# Side-chain replacements in a minibinder for an archaeal NTPase

The target was an NTPase from Candidatus Bathyarchaeota archaeon.

Target sequence: MGKTTALTKIVNALRREGIKVGGMVTRESRTNGEREGFIVSNLGNGTEGWLAKKGLSYGPQVGKYRVCIKDLESIGVKAILDAIVNAEVVVIDEIGPMELSSASFNGAVLRALESNKTVLGTIHYRTTHPLIHTIKNKETVRIFEVTVNNRNELPNLVTKEILGRTLKN

Starting binder: MVYFELESGIYPVQIMKDDDGEYFAVLFFRSKKTGGLAVLMIFNEDLEKLKEIIREVLEFMIEKMGHLYEPSPYFN

Predicted complex (target, then binder):
């Protein structure tokens, strides 16, 4: 849960400071308490559609869902490309397996990174895989638990960095 | 703090855990050309999976996009 709330707080704080924020955001959609799919939204104009949904007869399969490439591209990819032109901060929520099934999405991410705009991206892979290979040696493992208001401090930290670095340019 | 060793160097990443038990990290990169910032927030319930994703992101941004981006020195 904290990912969506944190992103919303960052976007609101940036807009409160007068920063133009656009791009693609996603959220769960539930019917009768059961997750039926994911909604893709254009942050700049509020247009919405399906990123992925149970029961579609076409589209790439990711888990229980099929990706609605048409909506992902006509709403999500368009939102990213519009933000590259019209916004100061380009939001891409999220960069994940469903979105990556679209070559146009991949291209839009690269174009955002190649632009002169600040990019705010989120990455959340949901997985049940039981085994993970050891990461290459020489990683020093320190177990840090930063529990201080993590859900409150993360948005402020990211917002401050974006404001301090974006406004100087 | 977890240190990730890539062919290009060693990169410290702070991994945090929220109250719901989900692990996360925030990676900052600065554009060499424009000074613009790329902020990538990474989440996962599984620490080892999060480390895999962080490594993949570091490899992409530093080694494939290294002509445009470098890690930001903001680590805390």
């Amino acid at each position: 849960m904290g990912k969506t709330t944190a992103l919303t707080k960052i976007v609101n704080a940036l807009r409160r400071e007068g920063i133009k924020v656009g791009g693609m955001v996603t959220r769960e959609s539930r019917t009768n308490g059961e997750r039926e799919g994911f909604i893709v939204s254009n942050l700049g104009n509020g247009t919405e559609g399906w990123l992925a949904k149970k029961g579609l007869s076409y589209g790439p399969q990711v888990g229980k869902y099929r990706v609605c490439i048409k909506d992902l591209e006509s709403i999500g990819v368009k939102a990213i490309l519009d933000a590259i032109v019209n916004a100061e901060v380009v939001v891409i929520d999220e960069i994940g397996p469903m979105e990556l099934s679209s070559a146009s999405f991949n291209g839009a991410v690269l174009r955002a990174l190649e632009s002169n705009k600040t990019v705010l991206g989120t990455i959340h892979y949901r997985t049940t895989h039981p085994l993970i290979h050891t990461i290459k040696n020489k990683e020093t493992v320190r177990i840090f638990e930063v529990t201080v208001n993590n859900r409150n401090e993360l948005p402020n930290l990211v917002t401050k960095e974006i404001l301090g670095r974006t406004l100087k340019n | 703090m977890v240190y990730f060793e890539l062919e290009s160097g060693i990169y410290p990443v702070q991994i945090m855990k929220d109250d719901d038990g989900e692990y996360f990290a925030v990676l900052f990169f600065r554009s060499k050309k424009t000074g613009g910032l790329a902020v990538l927030m990474i989440f996962n319930e599984d620490l080892e999976k999060l480390k895999e994703i962080i490594r993949e992101v570091l490899e992409f941004m530093i080694e494939k996009m290294g002509h445009l981006y470098e890690p930001s020195p903001y680590f805390n």

Every structure and binding outcome here was computed, and none was measured.

## Trial 1: Arg30Thr, Met65Tyr and Leu68Met

Built from the starting binder, this variant was predicted to bind about as well. Thr30 replaced a like-charge encounter with the target's Arg165 with a hydrogen bond. Tyr65 hydrogen-bonded to target Glu114 but left Leu113, while Met68 kept leucine's contact with Glu114. The starting binder remained the working design.

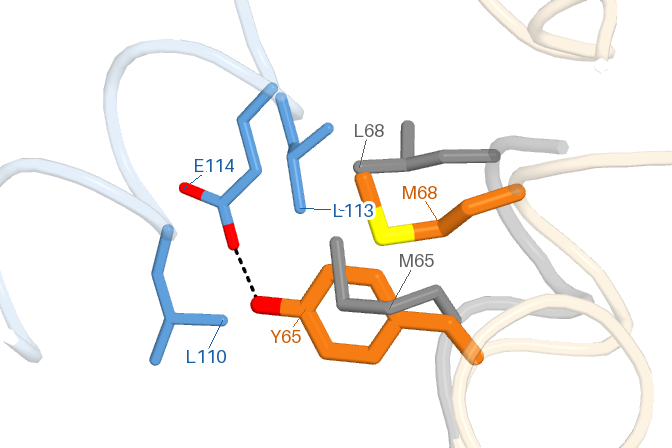
Met65Tyr and Leu68Met near target Leu110, Leu113 and Glu114, with old side chains gray, new ones orange and target residues blue. Only one of the repeated predictions is pictured each time, with dashes for its possible hydrogen bonds; only those that persist from model to model count as bonds in the text.

## Trial 2: Gly36Asn

Gly36Asn produced tighter predicted binding. Glycine, in the binder's third strand, had made no lasting contact, whereas asparagine hydrogen-bonded to the backbone of target Asn116. Its amide probably helped anchor the strand, and binder Phe60 also gained contact with target Leu113. This became the working design.

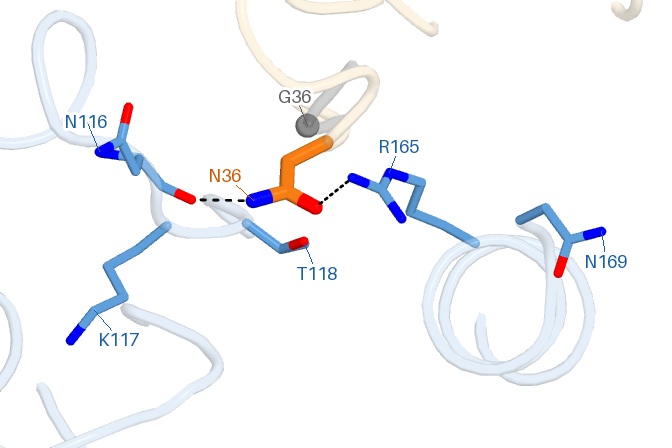
Gly36Asn with target Asn116, Lys117 and Thr118.

## Trial 3: Ser31Asn and Lys49Glu

With these replacements, modelled binding came out stronger. Unlike serine, the longer Asn31 in the second strand formed a hydrogen bond to target Asn116. In the helix, Glu49 gave up lysine's faint contact with target Thr127. The new bond was a plausible cause, though neither replacement was tested alone. Both were carried forward.

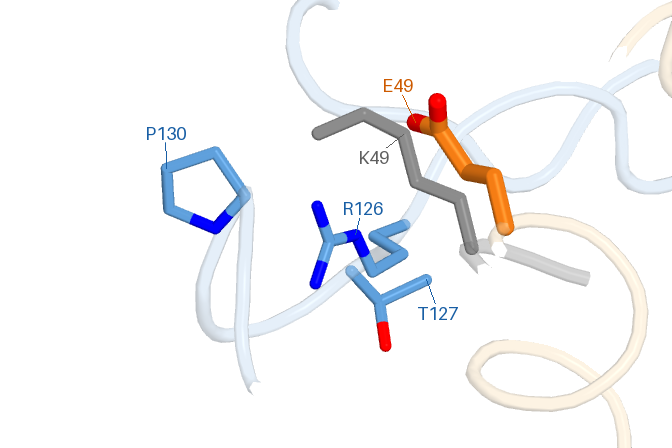
Lys49Glu with target Arg126, Thr127 and Pro130.

## Trial 4: Asp19Ser, Lys51Val and Arg55Trp

The computed effect on binding was flat. On the helix, Val51 settled against target Val141 and Trp55 against Thr140, where the charged originals had only grazed the target. Ser19 lost aspartate's contact with target Val148, so gains and losses may have cancelled. None was kept.

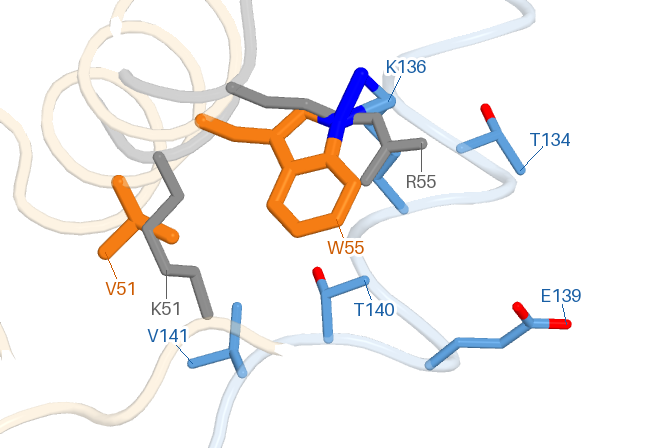
Lys51Val and Arg55Trp with target Thr134, Thr140 and Val141.

## Trial 5: Lys51Phe and Val57Phe

This variant was predicted to perform like the working design. Both helix positions went from marginal contact to nonpolar packing, Phe51 against target Val141 and Ile143, and Phe57 against Ile95 and Ile123. However, the binder shifted and its Leu47 and Phe75 lost contacts, perhaps the price of fitting the rings. The working design stood.

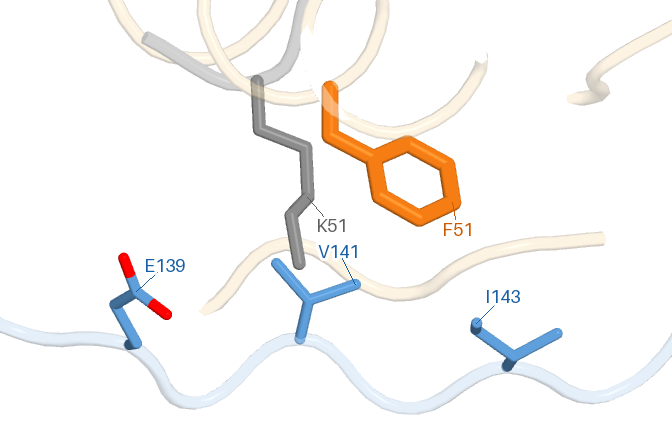
Lys51Phe with target Glu139, Val141 and Ile143.

## Trial 6: Met1Glu and Val39Gln

The variant carrying these replacements was a far weaker binder in the prediction, and was discarded. Glu1 lost methionine's backbone bond to target Arg142 and its contact with Phe144. Gln39 kept the third strand's backbone bonds but placed a polar amide against target Leu120 and Val158, leaving Ile162. Burying that amide was probably costly, though the losses at position 1 or the broken bond from binder Asn31 to target Asn116 could also have mattered.

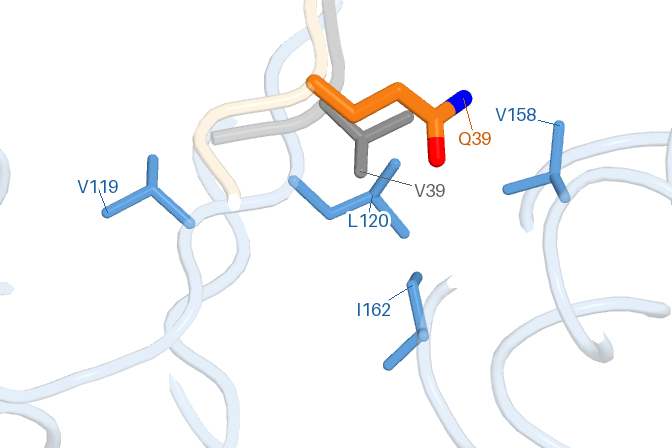
Val39Gln with target Leu120, Val158 and Ile162.

## Trial 7: Val2Arg, Ile42Met and Glu52Tyr

These replacements left predicted binding essentially unaltered. Arg2 added target Ile143 to valine's contact with Val141, and Met42 met Ile123 as isoleucine had. On the helix, Tyr52 spread beyond target Ile132 to Thr127 and Ile135. Contacts lost by binder Leu47 and Phe75 may have offset this, and the working design was retained.

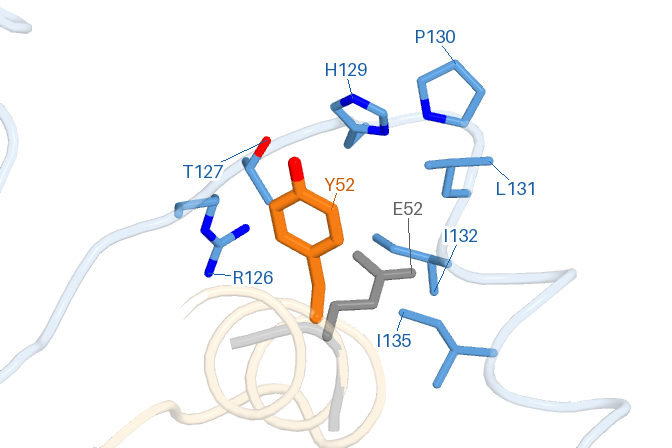
Glu52Tyr with target Thr127, Ile132 and Ile135.

## Trial 8: Glu5His

With Glu5His, computed binding came out about equal to the working design's. Glutamate in this loop had only brushed target Lys138, and histidine brushed Glu139 and Thr140 as well. Such light contact apparently counted for little, and Glu5 stayed.

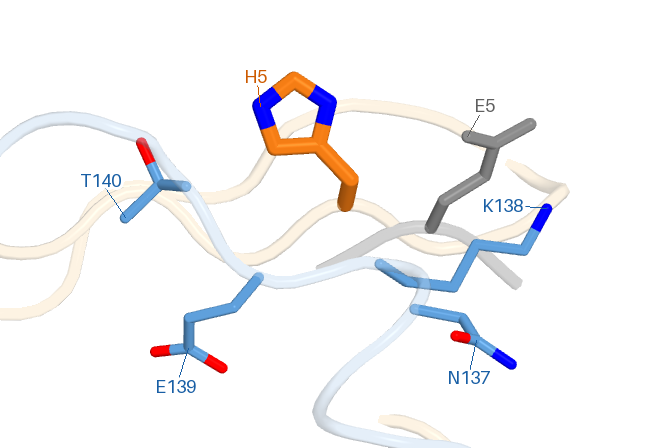
Glu5His with target Lys138, Glu139 and Thr140.

## Trial 9: Tyr3Phe and Leu37Glu

The computed outcome was negative for binding. Leu37, in the third strand, had rested against target Glu161 and Arg165. Glutamate formed a salt bridge with the arginine but sat close to the like-charged Glu161, which may have outweighed it. Phe3 also loosened tyrosine's contact with target Thr140. Neither was kept.

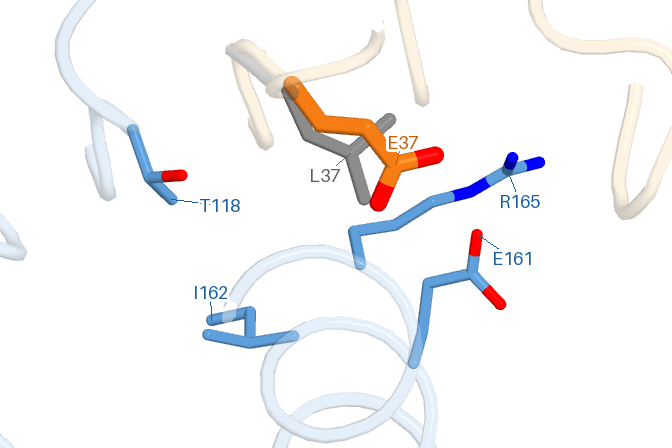
Leu37Glu with target Glu161 and Arg165.

## Trial 10: Lys17Gln and Leu40Phe

This variant was predicted to outperform the working design, and replaced it. In the third strand, Leu40 had lain against target Gly121, whereas the larger Phe40 reached Ile95, a good nonpolar partner for a ring. Neighboring Met41 gained contact with target Val158. Gln17, like lysine, only skimmed the target near Val146, which made Phe40 the likelier, though unproven, contributor.

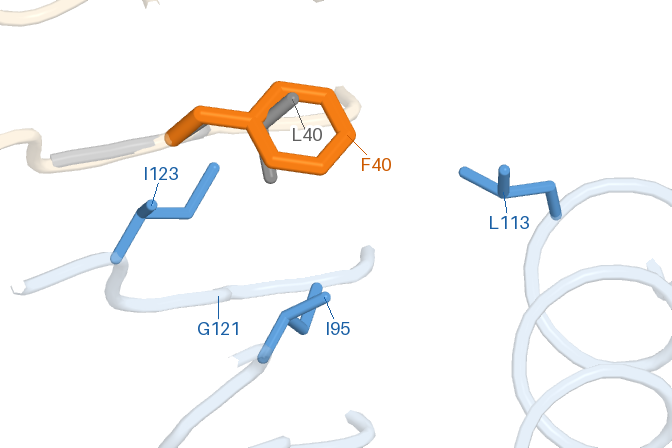
Leu40Phe with target Ile95, Gly121 and Ile123.

## Trial 11: Ala38Gln and Glu56Asp

The resulting variant was expected to bind far more weakly, and was dropped. Ala38 had made little contact, while glutamine hydrogen-bonded to the backbone of target Lys117 and Val119. Binder Leu37 lost its own backbone bond to Val119, and binder Asn44 switched from target Tyr125 to His124, suggesting that the larger side chain disturbed the strand pairing. Asp56, like glutamate, made only faint contact, but its share was not isolated.

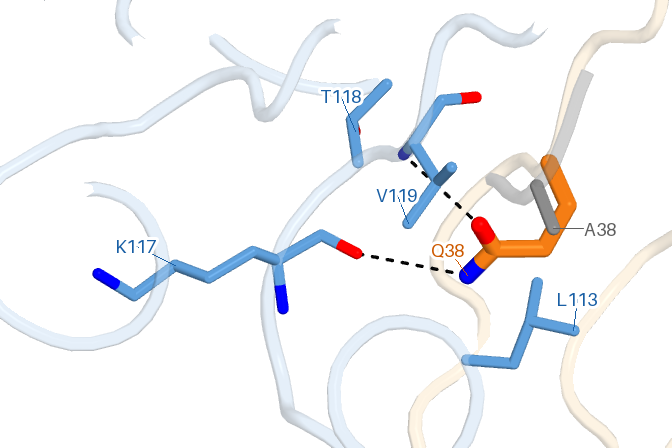
Ala38Gln with target Lys117, Thr118 and Val119.

## Trial 12: Val2Asn, Phe4Pro and Leu68Ile

Together these produced tighter modelled binding and a new working design. In the opening loop, Asn2 lost valine's faint contacts, while Pro4 lay against target Phe144 instead of grazing Glu139. Ile68 kept leucine's contact with target Glu114. The binder shifted, bringing its Ile10 against target Arg142 and its Arg55 against Val141, while its Glu45 lost a salt bridge to Arg126. Proline's rigidity may have favored this arrangement, but the replacements were not tested separately.

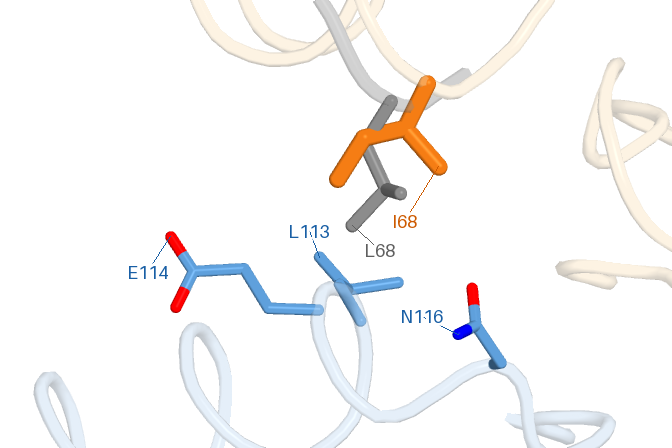
Leu68Ile with target Leu113, Glu114 and Asn116.

## Trial 13: Thr34Tyr and Leu37Tyr

With these tyrosines, predicted binding came out roughly level with the working design's. Tyr34 added target Ser115 to threonine's loop contact with Asn116. Tyr37 kept the backbone bonds and hydrogen-bonded to target Arg165, but left Glu161. Elsewhere, binder Glu22 lost its bond to target His124. The exchange appeared even and was not adopted.

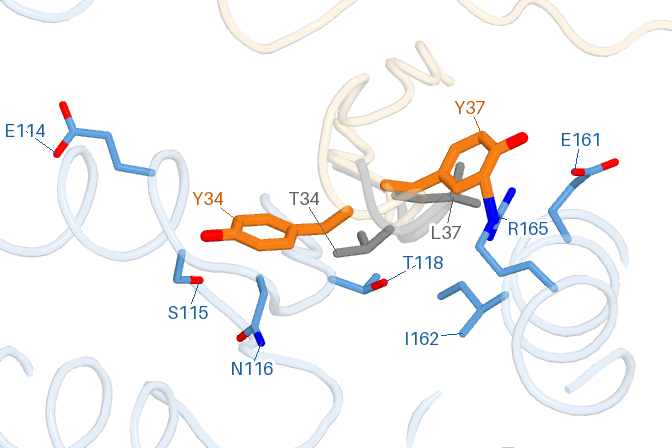
Leu37Tyr and Thr34Tyr with target Ser115, Asn116, Glu161 and Arg165.

## Trial 14: Leu58Glu

The computed result was flat for binding. This helix position traded nonpolar contact with target Val141 for a salt bridge with Arg142. Other contacts rearranged around that target strand, and the charge pair seemingly only repaid what was lost. Leu58 stayed.

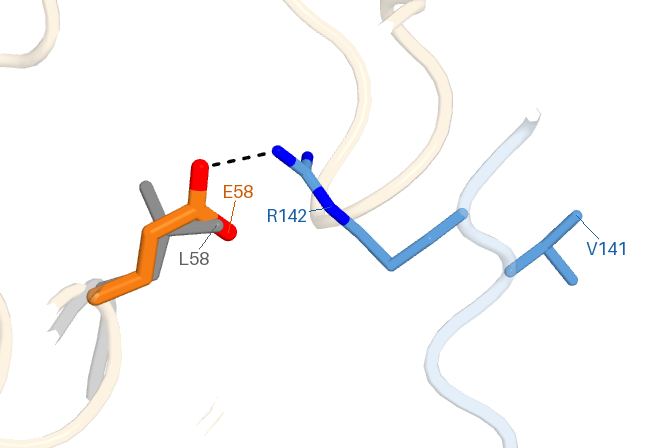
Leu58Glu with target Val141 and Arg142.

## Trial 15: Pro4Ile and Leu37Gly

This variant was predicted to underperform the working design. Ile4 lost proline's contact with target Phe144. Gly37 kept the backbone bond to target Val119 but lost the one to Thr118, and had no side chain to cover Glu161 and Arg165. The binder also shifted. Either replacement could have been responsible, and neither was kept.

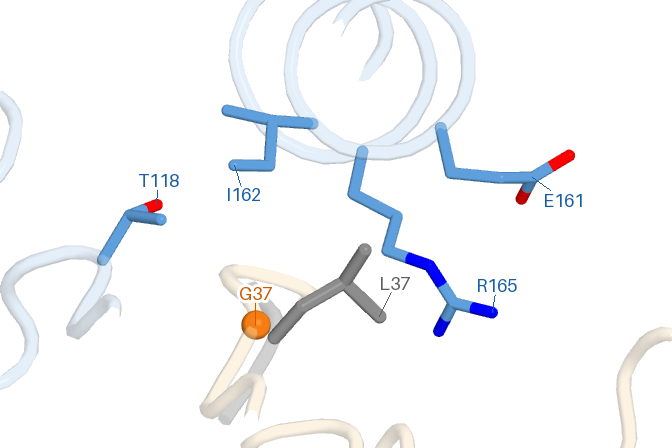
Leu37Gly with target Thr118, Glu161 and Arg165.

## Trial 16: Met16Phe

The Met16Phe variant was neither stronger nor weaker in predicted binding. This first-strand position exchanged contact with target Asn149 for contact with Val148, apparently an even trade, so methionine remained.

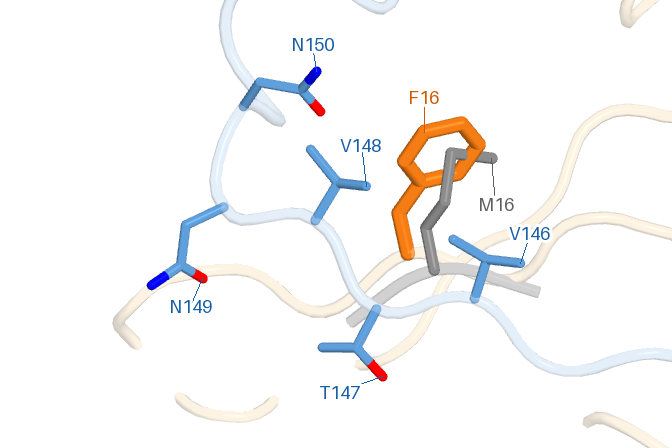
Met16Phe with target Val148 and Asn149.

## The final design

The best design came from trial 12 and carried Val2Asn, Phe4Pro, Lys17Gln, Ser31Asn, Gly36Asn, Leu40Phe, Lys49Glu and Leu68Ile. It was predicted to bind far better than the starting binder, with a confidently modelled interface.

Final binder: MNYPELESGIYPVQIMQDDDGEYFAVLFFRNKKTGNLAVFMIFNEDLEELKEIIREVLEFMIEKMGHIYEPSPYFN

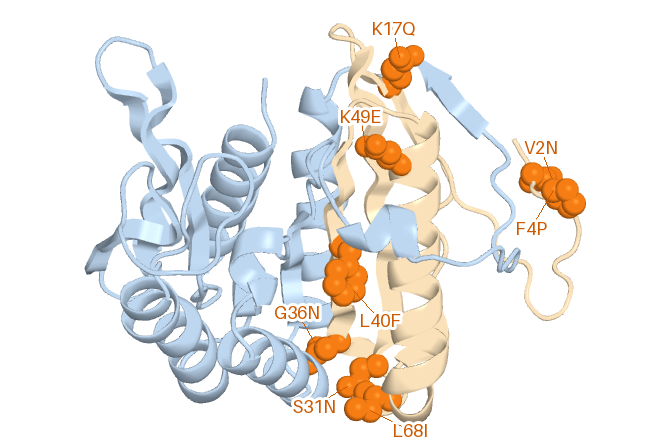
The final complex, with the target pale blue, the binder pale orange and side chains that differ from the start as orange spheres.

## What this target wants from a binder

The predictions favored a binder whose third strand paired with target Val119, Gly121 and Ile123 through backbone bonds. Along that strand, they suggested a bulky uncharged residue at 37, a small one at 38 and nonpolar ones from 39 to 43, with Phe40 reaching target Ile95. Binder Phe24, Val26 and Met41 covered target Leu154, while Phe60, Met61 and Met65 covered Leu110 and Leu113.

At the edges, the favored designs had asparagines at binder positions 31 and 36 bonding to target Asn116, and proline at 4 against target Phe144. Of these, only Asn36 was tested alone.

The predictions argued against glutamine at 38 or 39 and glutamate or glycine at 37, although each came with a second replacement. Extra bulk or a new salt bridge on the binder's helix brought no clear predicted gain, so the safer course was to preserve the strand pairing and add hydrogen bonds beside it.